Ranking nanobody variants against 6-carboxy-5,6,7,8-tetrahydropterin synthase

A surface that mixes oily and charged side chains poses a chemical problem: a binder must cover the nonpolar groups without leaving the polar ones cut off from both water and a partner. The site considered here, formed by helical and loop residues of 6-carboxy-5,6,7,8-tetrahydropterin synthase from Planctomycetota, was such a surface. All structures and binding effects below were computed, and none was measured at the bench.

Target sequence: MFTISVETHFQASHQLTLPDGSKEPVHNHDWVVTASLSSEKLNNMGVVMDFHTLKAMVDKTVAGFDNTALDNISYFQQNNPSAENVAKYIYDKLRNELHEGVKLRSIRVVEEPGCSAKFRE

Starting nanobody: EVQLVESGGGLVQPGGSLTLSCAASGFTFSNIFMAWYRQAPGKKRELVAGVFSDGSTFYMDSVKGRFTISRDNAKNSVYLQMNSLRAEDTAVYYCAAYDYSGSYRMYWGQGTLVTVSS

A model of the two together, with the target as the first chain:
Amino acid sequence: MFTISVETHFQASHQLTLPDGSKEPVHNHDWVVTASLSSEKLNNMGVVMDFHTLKAMVDKTVAGFDNTALDNISYFQQNNPSAENVAKYIYDKLRNELHEGVKLRSIRVVEEPGCSAKFRE
Amino acid sequence: EVQLVESGGGLVQPGGSLTLSCAASGFTFSNIFMAWYRQAPGKKRELVAGVFSDGSTFYMDSVKGRFTISRDNAKNSVYLQMNSLRAEDTAVYYCAAYDYSGSYRMYWGQGTLVTVSS
């Protein structure tokens, strides 16, 4: 089993809605995203996937987040923009790009140093 | 089976332009990532630019702003417009395809030579 990972980052604010409908304060973070792919075999270049290609896929997935309020994104108007939901969103989008032969192992999102959420199947 | 056929390479002066074309056949175009790679003499093959099935693109820093990749799904073709060419762009350029939905293989064309010389 081979595993590769790429890392990217974006700056965005988020504001969580509590169960009573009230809102926590807006927080701005430098978010770090790590995507990990696995495969039992290598392709004909001897890699799981070109690192630059994988990074471009992750960057494309998060391009709408950078320098924005996550709350303004339609998905996060229906799903609190917690680190957990951010990780799941990125996972689901990337999985649709990677169906057979390559398994998306996990998406890890660091909200601030020492504070992360990870989503996997 | 899967075929990728490149064209458009040649000799050009620095500052000049070329358009490379790649015709693809033998696979369904959904979930196919298309890219251009290049290999300069004595160097490893490197990614230059890519285009996803939804038309979104990306470029390596060395070519950003000078090269444009595009695809025509109706013709199963991908293009590389190369402007402001430099001597360091001299390489064999390869069209590549990666089928995320099927075979988990990189498919390659034969390559087309681009020479930029003063």
């Amino acid at each position: 089993m081979f595993t590769i990972s790429v890392e990217t980052h974006f700056q965005a604010s988020h504001q969580l809605t509590l169960p009573d409908g009230s809102k926590e304060p807006v927080h701005n973070h430098d978010w770090v995203v790590t995507a990990s792919l696995s495969s039992e075999k290598l392709n004909n270049m001897g890699v799981v996937m070109d690192f630059h290609t994988l990074k471009a896929m992750v960057d494309k997935t998060v391009a709408g987040f950078d320098n924005t309020a996550l709350d303004n994104i339609s998905y996060f108007q229906q799903n609190n923009p917690s680190a957990e939901n951010v990780a799941k969103y990125i996972y689901d989008k990337l999985r649709n790009e990677l169906h057979e032969g390559v398994k998306l192992r996990s998406i890890r999102v660091v909200e601030e140093p020492g504070c992360s959420a990870k989503f996997r199947e | 089976e899967v075929q990728l056929v490149e064209s458009g390479g040649g000799l050009v002066q620095p500052g000049g332009s070329l358009t490379l074309s790649c015709a693809a056949s033998g696979f369904t175009f959904s979930n196919i990532f298309m890219a251009w790679y290049r290999q300069a003499p004595g160097k490893k093959r490197e990614l230059v630019a890519g285009v996803f099935s939804d038309g979104s693109t990306f470029y390596m820093d060395s070519v950003k702003g000078r090269f444009t990749i595009s695809r025509d799904n109706a013709k199963n073709s991908v293009y590389l417009q190369m402007n402001s060419l430099r001597a360091e762009d001299t390489a064999v350029y390869y069209c590549a395809a990666y089928d995320y939905s099927g075979s988990y293989r990189m498919y390659w064309g034969q390559g087309t030579l681009v020479t930029v010389s003063s």

Numbering ran sequentially along each chain, not by an antibody scheme. Every swap was made in the nanobody, and each candidate was built on and compared with the current lead, initially the starting sequence.

The first candidate carried M106S in CDR3, the third binding loop. The starting nanobody could not be placed reliably on the target, so the contacts of its residues were unknown. Predicted binding was weaker, and the variant's equally uncertain placement offered no explanation.

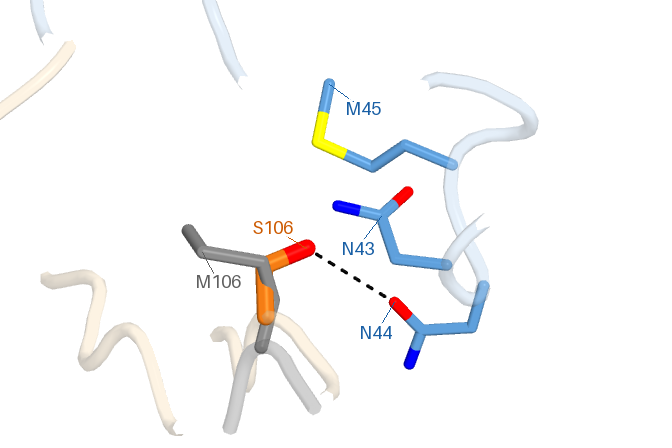
M106S near target N43, N44 and M45, with the old side chain gray, the new one orange and target residues blue. In every panel, a dashed line is a polar contact in that particular model; a bond that most other predictions lack is treated as absent in the text.

Y104D exchanged a CDR3 aromatic ring for a short acid. It came out behind in the prediction, again with no dependable structure.

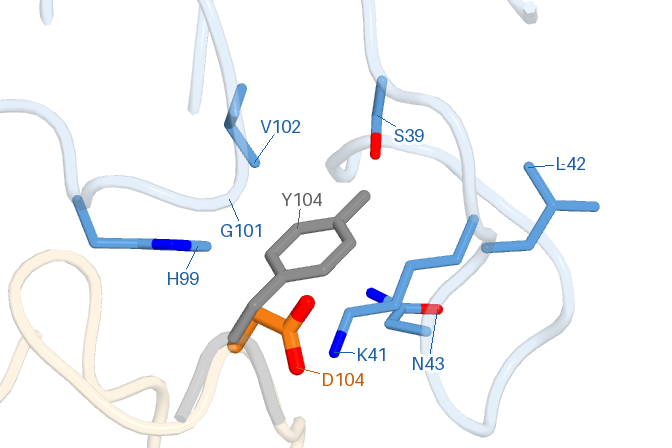
Y104D near target L42, N43, H99 and V102.

F52D put an acid in place of a phenylalanine in CDR2. The calculation disfavored it and left its contacts unresolved.

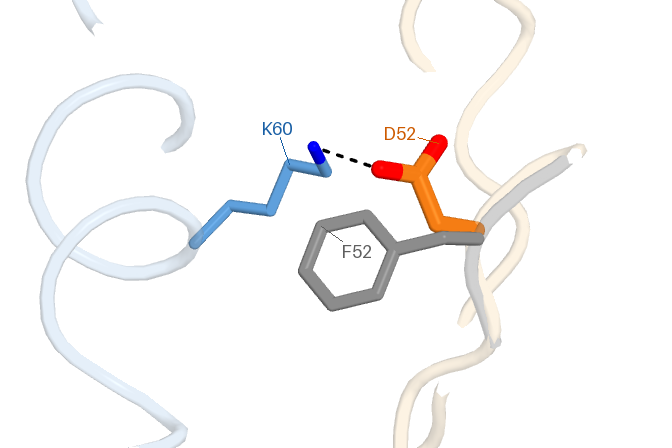
F52D near target K60, with the old binder laid onto the new pose.

The next candidate paired F33S in CDR1 with F52W, removing one ring and enlarging another. The pair was predicted to impair binding. No trustworthy pose emerged, and neither swap could be blamed separately.

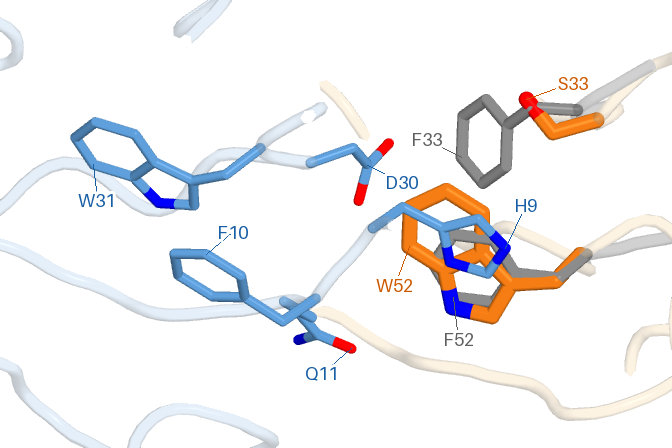
F52W and F33S near target H9, F10 and W31, with the old binder laid onto the new pose.

D54P and F58Y, both in CDR2, traded an acid for proline and added a hydroxyl to a ring. Together they gave weaker predicted binding, for reasons the unsettled model could not show.

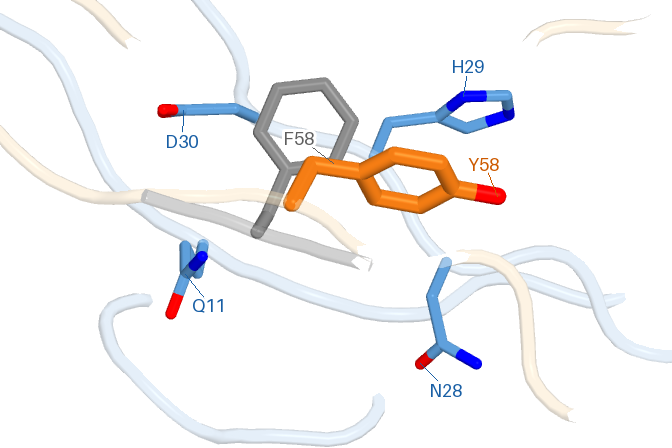
F58Y near target Q11, N28 and H29, with the old binder laid onto the new pose.

F52M kept position 52 nonpolar but made it flexible. It was disfavored by the calculation and gave no interpretable interface. The starting sequence remained the current lead.

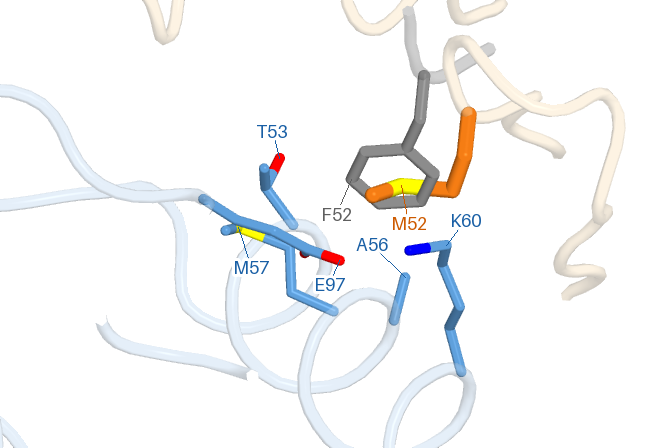
F52M near target A56, M57 and K60.

F58W enlarged a CDR2 ring, while S101G removed a CDR3 side chain. This candidate came out ahead in the prediction and became the current lead. It had a well-defined pose, in which W58 lay against target A56 and D59 and hydrogen-bonded to the latter, while G101 only grazed target E97, L98 and H99. Tryptophan offers a broad face and an NH donor that phenylalanine lacks, and glycine may have eased the loop's shape, but neither swap was tested alone.

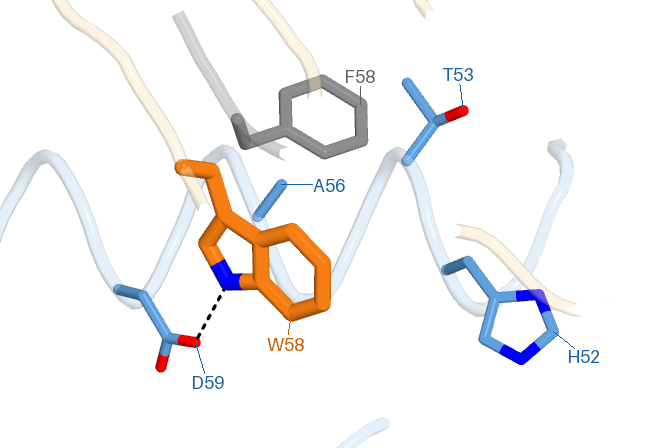
F58W near target H52, T53, A56 and D59.

Y100R replaced a CDR3 tyrosine that rested on target M49, M57 and E97 and shared a backbone-to-backbone hydrogen bond with target H99. Predicted binding was far weaker. The pose became uncertain, plausibly because a charged group suited the methionines less well than a ring did.

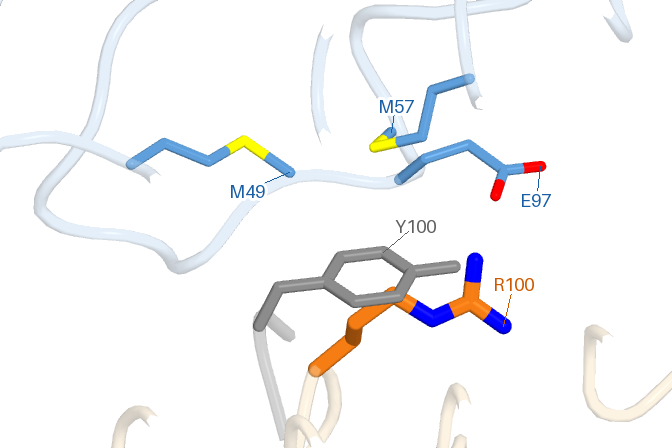
Y100R laid onto the earlier pose, near target M49, M57 and E97.

F52G was combined with Y104D. In the current lead, F52 covered target A56, M57 and K60, while Y104 touched target L42, N43, V48, H99 and V102 and hydrogen-bonded to the V48 backbone. The calculation strongly disfavored the pair. No reliable placement survived, probably because so much nonpolar packing was removed, though the two effects were not separated.

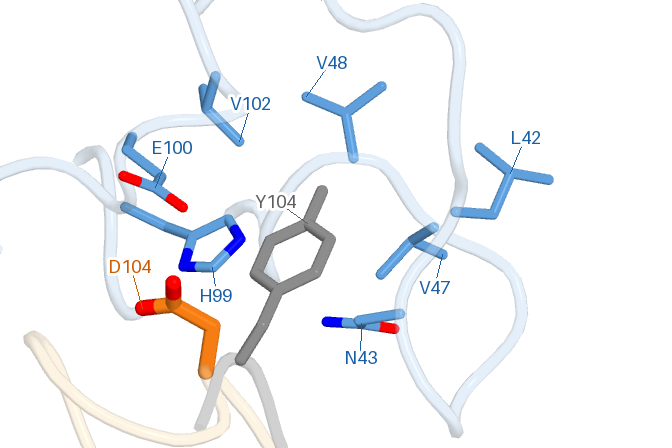
Y104D laid onto the earlier pose, near target L42, V48 and V102.

F52Y added only a hydroxyl to the ring lying on target A56, M57 and K60. It fell far behind in the prediction, and the pose was lost. The patch may have offered neither room nor a partner for a polar tip.

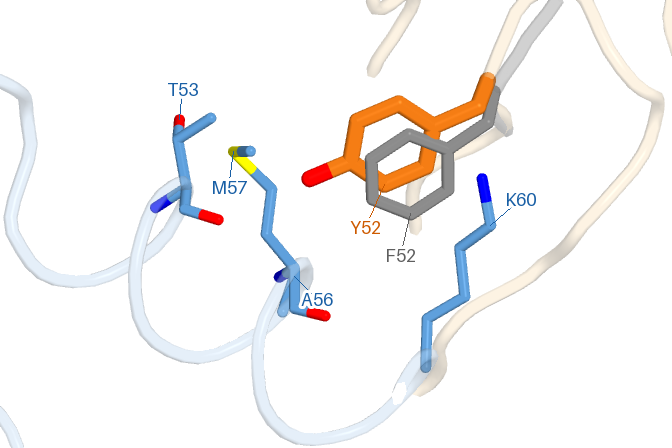
F52Y laid onto the earlier pose, near target A56, M57 and K60.

S56R changed a CDR2 serine that touched target K60. It was predicted to impair binding severely. Its contacts could not be assigned, but repulsion between arginine and that lysine was a likely cause.

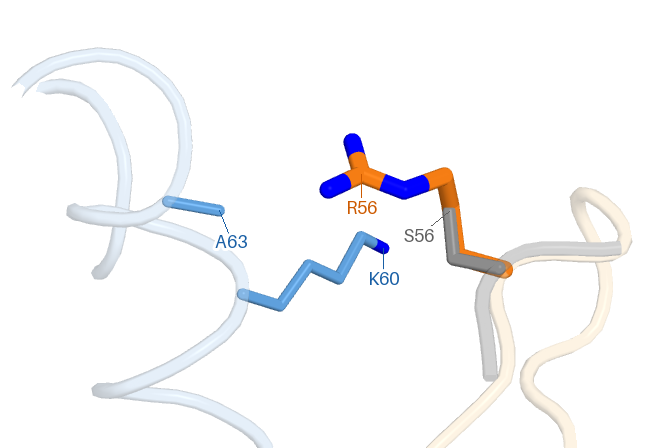
S56R near target K60 and A63.

F52H and Y104K altered both the ring on target A56, M57 and K60 and the ring beside target V48 and V102. Predicted binding was much weaker, with no settled pose. Polar replacements presumably suited these largely oily contacts poorly, although either swap could have dominated.

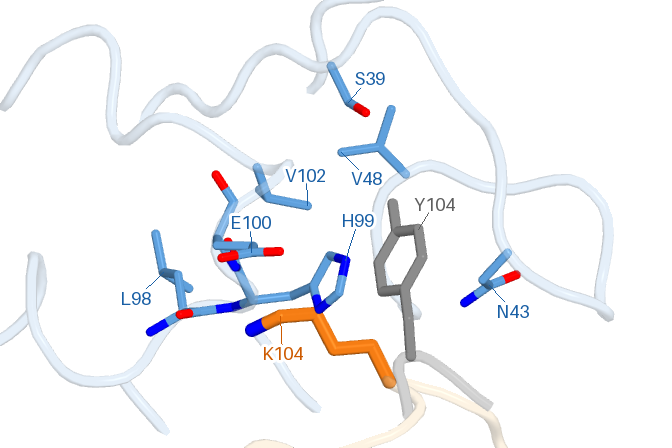
Y104K laid onto the earlier pose, near target N43, V48 and V102.

Y98W enlarged a CDR3 residue that hydrogen-bonded to target N43 and leaned on target M49 and T53. The swap was heavily disfavored by the calculation. The nanobody could no longer be positioned with confidence, perhaps because the indole was too bulky or could not reproduce the hydroxyl's bond.

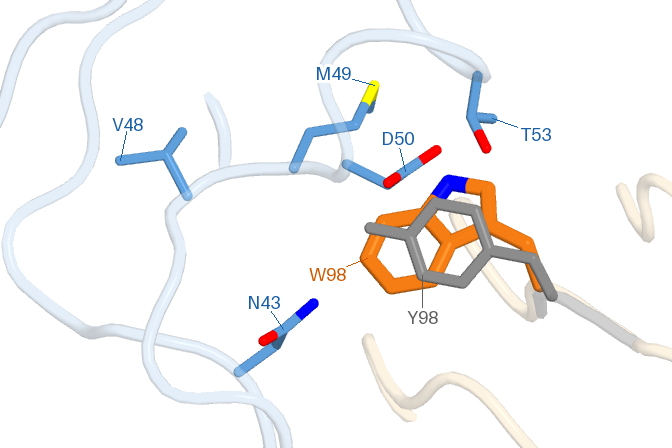
Y98W near target N43, M49, D50 and T53.

S56F put a ring in place of the serine touching target K60. Predicted binding was far stronger, and this became the current lead. F56 reached target A63 as well as K60, probably covering the alanine's methyl group and the lysine's hydrocarbon stem. Elsewhere, Y98 gained a hydrogen bond to the backbone of target D50, Y104 stopped packing against target H99, and M106 lost its backbone hydrogen bond to target N44.

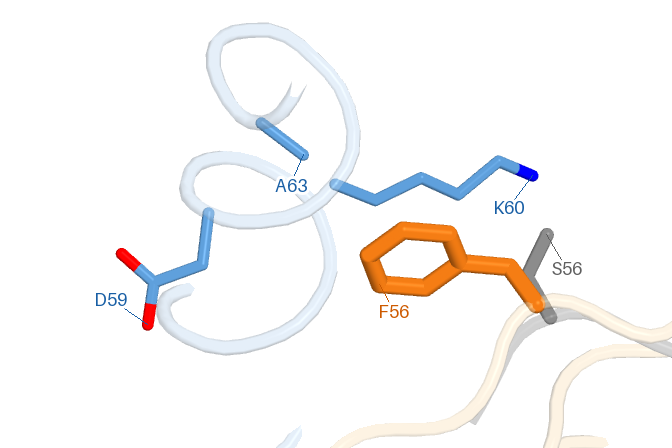
S56F near target D59, K60 and A63.

F56Q exchanged that ring, spanning target K60 and A63, for an amide. The candidate came out far behind in the prediction. Glutamine kept only the lysine contact, supporting the idea that nonpolar reach toward the alanine mattered.

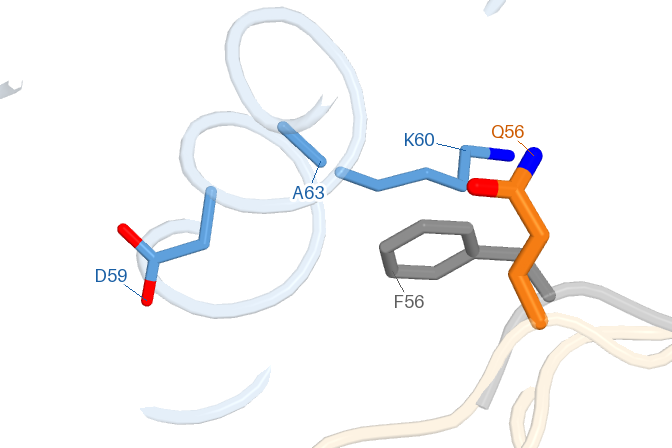
F56Q near target D59, K60 and A63.

D54S removed an aspartate that formed a salt bridge with target K60 but also sat near the like charge of target E97. The swap was predicted to impair binding greatly. Serine scarcely reached the lysine, suggesting that the salt bridge was worth more than any relief from repulsion.

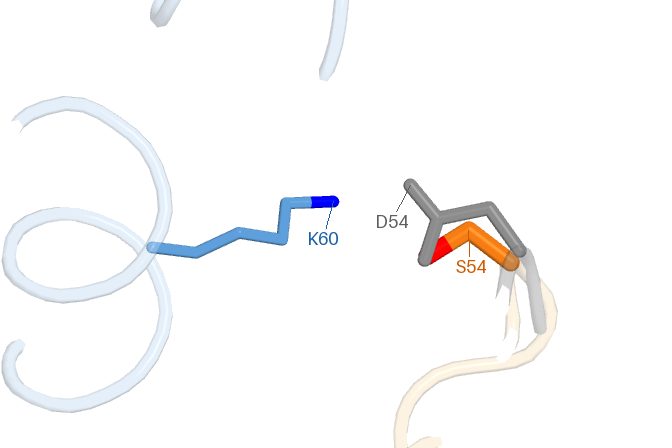
D54S near target K60.

F56V shrank the side chain on target K60 and A63, and G101S restored a serine where glycine brushed target H99. The calculation disfavored this pair by a wide margin. V56 kept only the lysine contact, while S101 still just brushed the histidine. The resemblance to F56Q pointed toward position 56, though a cost from the serine was not excluded.

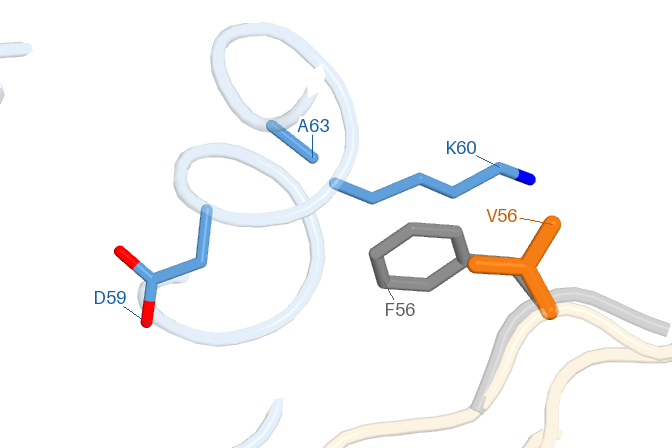
F56V near target D59, K60 and A63.

F52N substituted a small amide for the ring against target A56, M57 and K60. Predicted binding weakened sharply, and the placement became unreliable. Since methionine and tyrosine had also lost here, the patch seemed to need phenylalanine's shape as well as its nonpolar character.

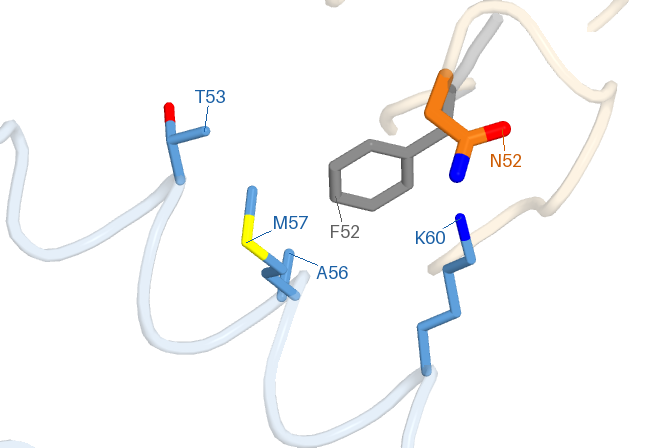
F52N laid onto the earlier pose, near target A56, M57 and K60.

Y98Q replaced the tyrosine that now contacted target M49, D50 and T53 and hydrogen-bonded to the D50 backbone. It was predicted to improve binding and became the current lead. Glutamine kept that hydrogen bond and the packing against target M49 and T53. Meanwhile Y104 gained contact with target G101, and M106 regained its backbone bond to target N44. A slimmer side chain may have let CDR3 settle more closely, consistent with the poor result for tryptophan.

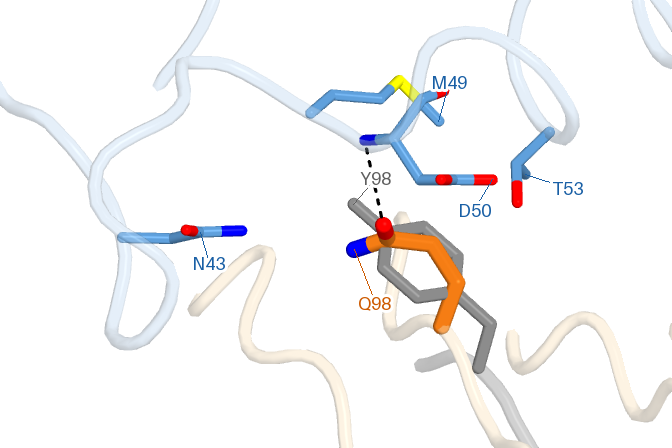
Y98Q near target N43, M49, D50 and T53.

That candidate was the best overall. It carried S56F, F58W, Y98Q and S101G, had a confidently modelled interface, and came out far ahead of the start in the prediction.

Final nanobody: EVQLVESGGGLVQPGGSLTLSCAASGFTFSNIFMAWYRQAPGKKRELVAGVFSDGFTWYMDSVKGRFTISRDNAKNSVYLQMNSLRAEDTAVYYCAAQDYGGSYRMYWGQGTLVTVSS

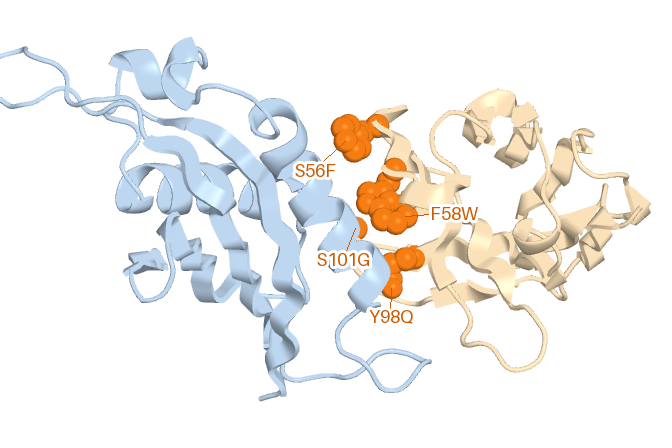
The final complex, with the target pale blue, the nanobody pale orange and side chains that differ from the start as orange spheres.

Along the target's helix, the predictions favored aromatic side chains from CDR2: phenylalanine at 52 over target A56, M57 and K60, and phenylalanine at 56 reaching target A63, with aspartate at 54 pairing with the lysine's charge. Tryptophan at 58 bonded to target D59, though it was favored only in company with glycine at 101. Nanobody F33 added packing on target T53 and A56. Among untested positions, framework Y37 and L47 met target H52, Y37 hydrogen-bonded to target D50, and N31 did so to target H99.

In CDR3, the predictions favored a slim hydrogen-bonding glutamine at 98, tyrosine at 100 on target M57, tyrosine at 104 among target M49, H99, G101 and V102, and methionine over serine at 106. They argued against charged replacements for those tyrosines, extra bulk at 98, loss of the acid at 54, a small, polar or positive side chain at 56, and every substitute tried for phenylalanine at 52.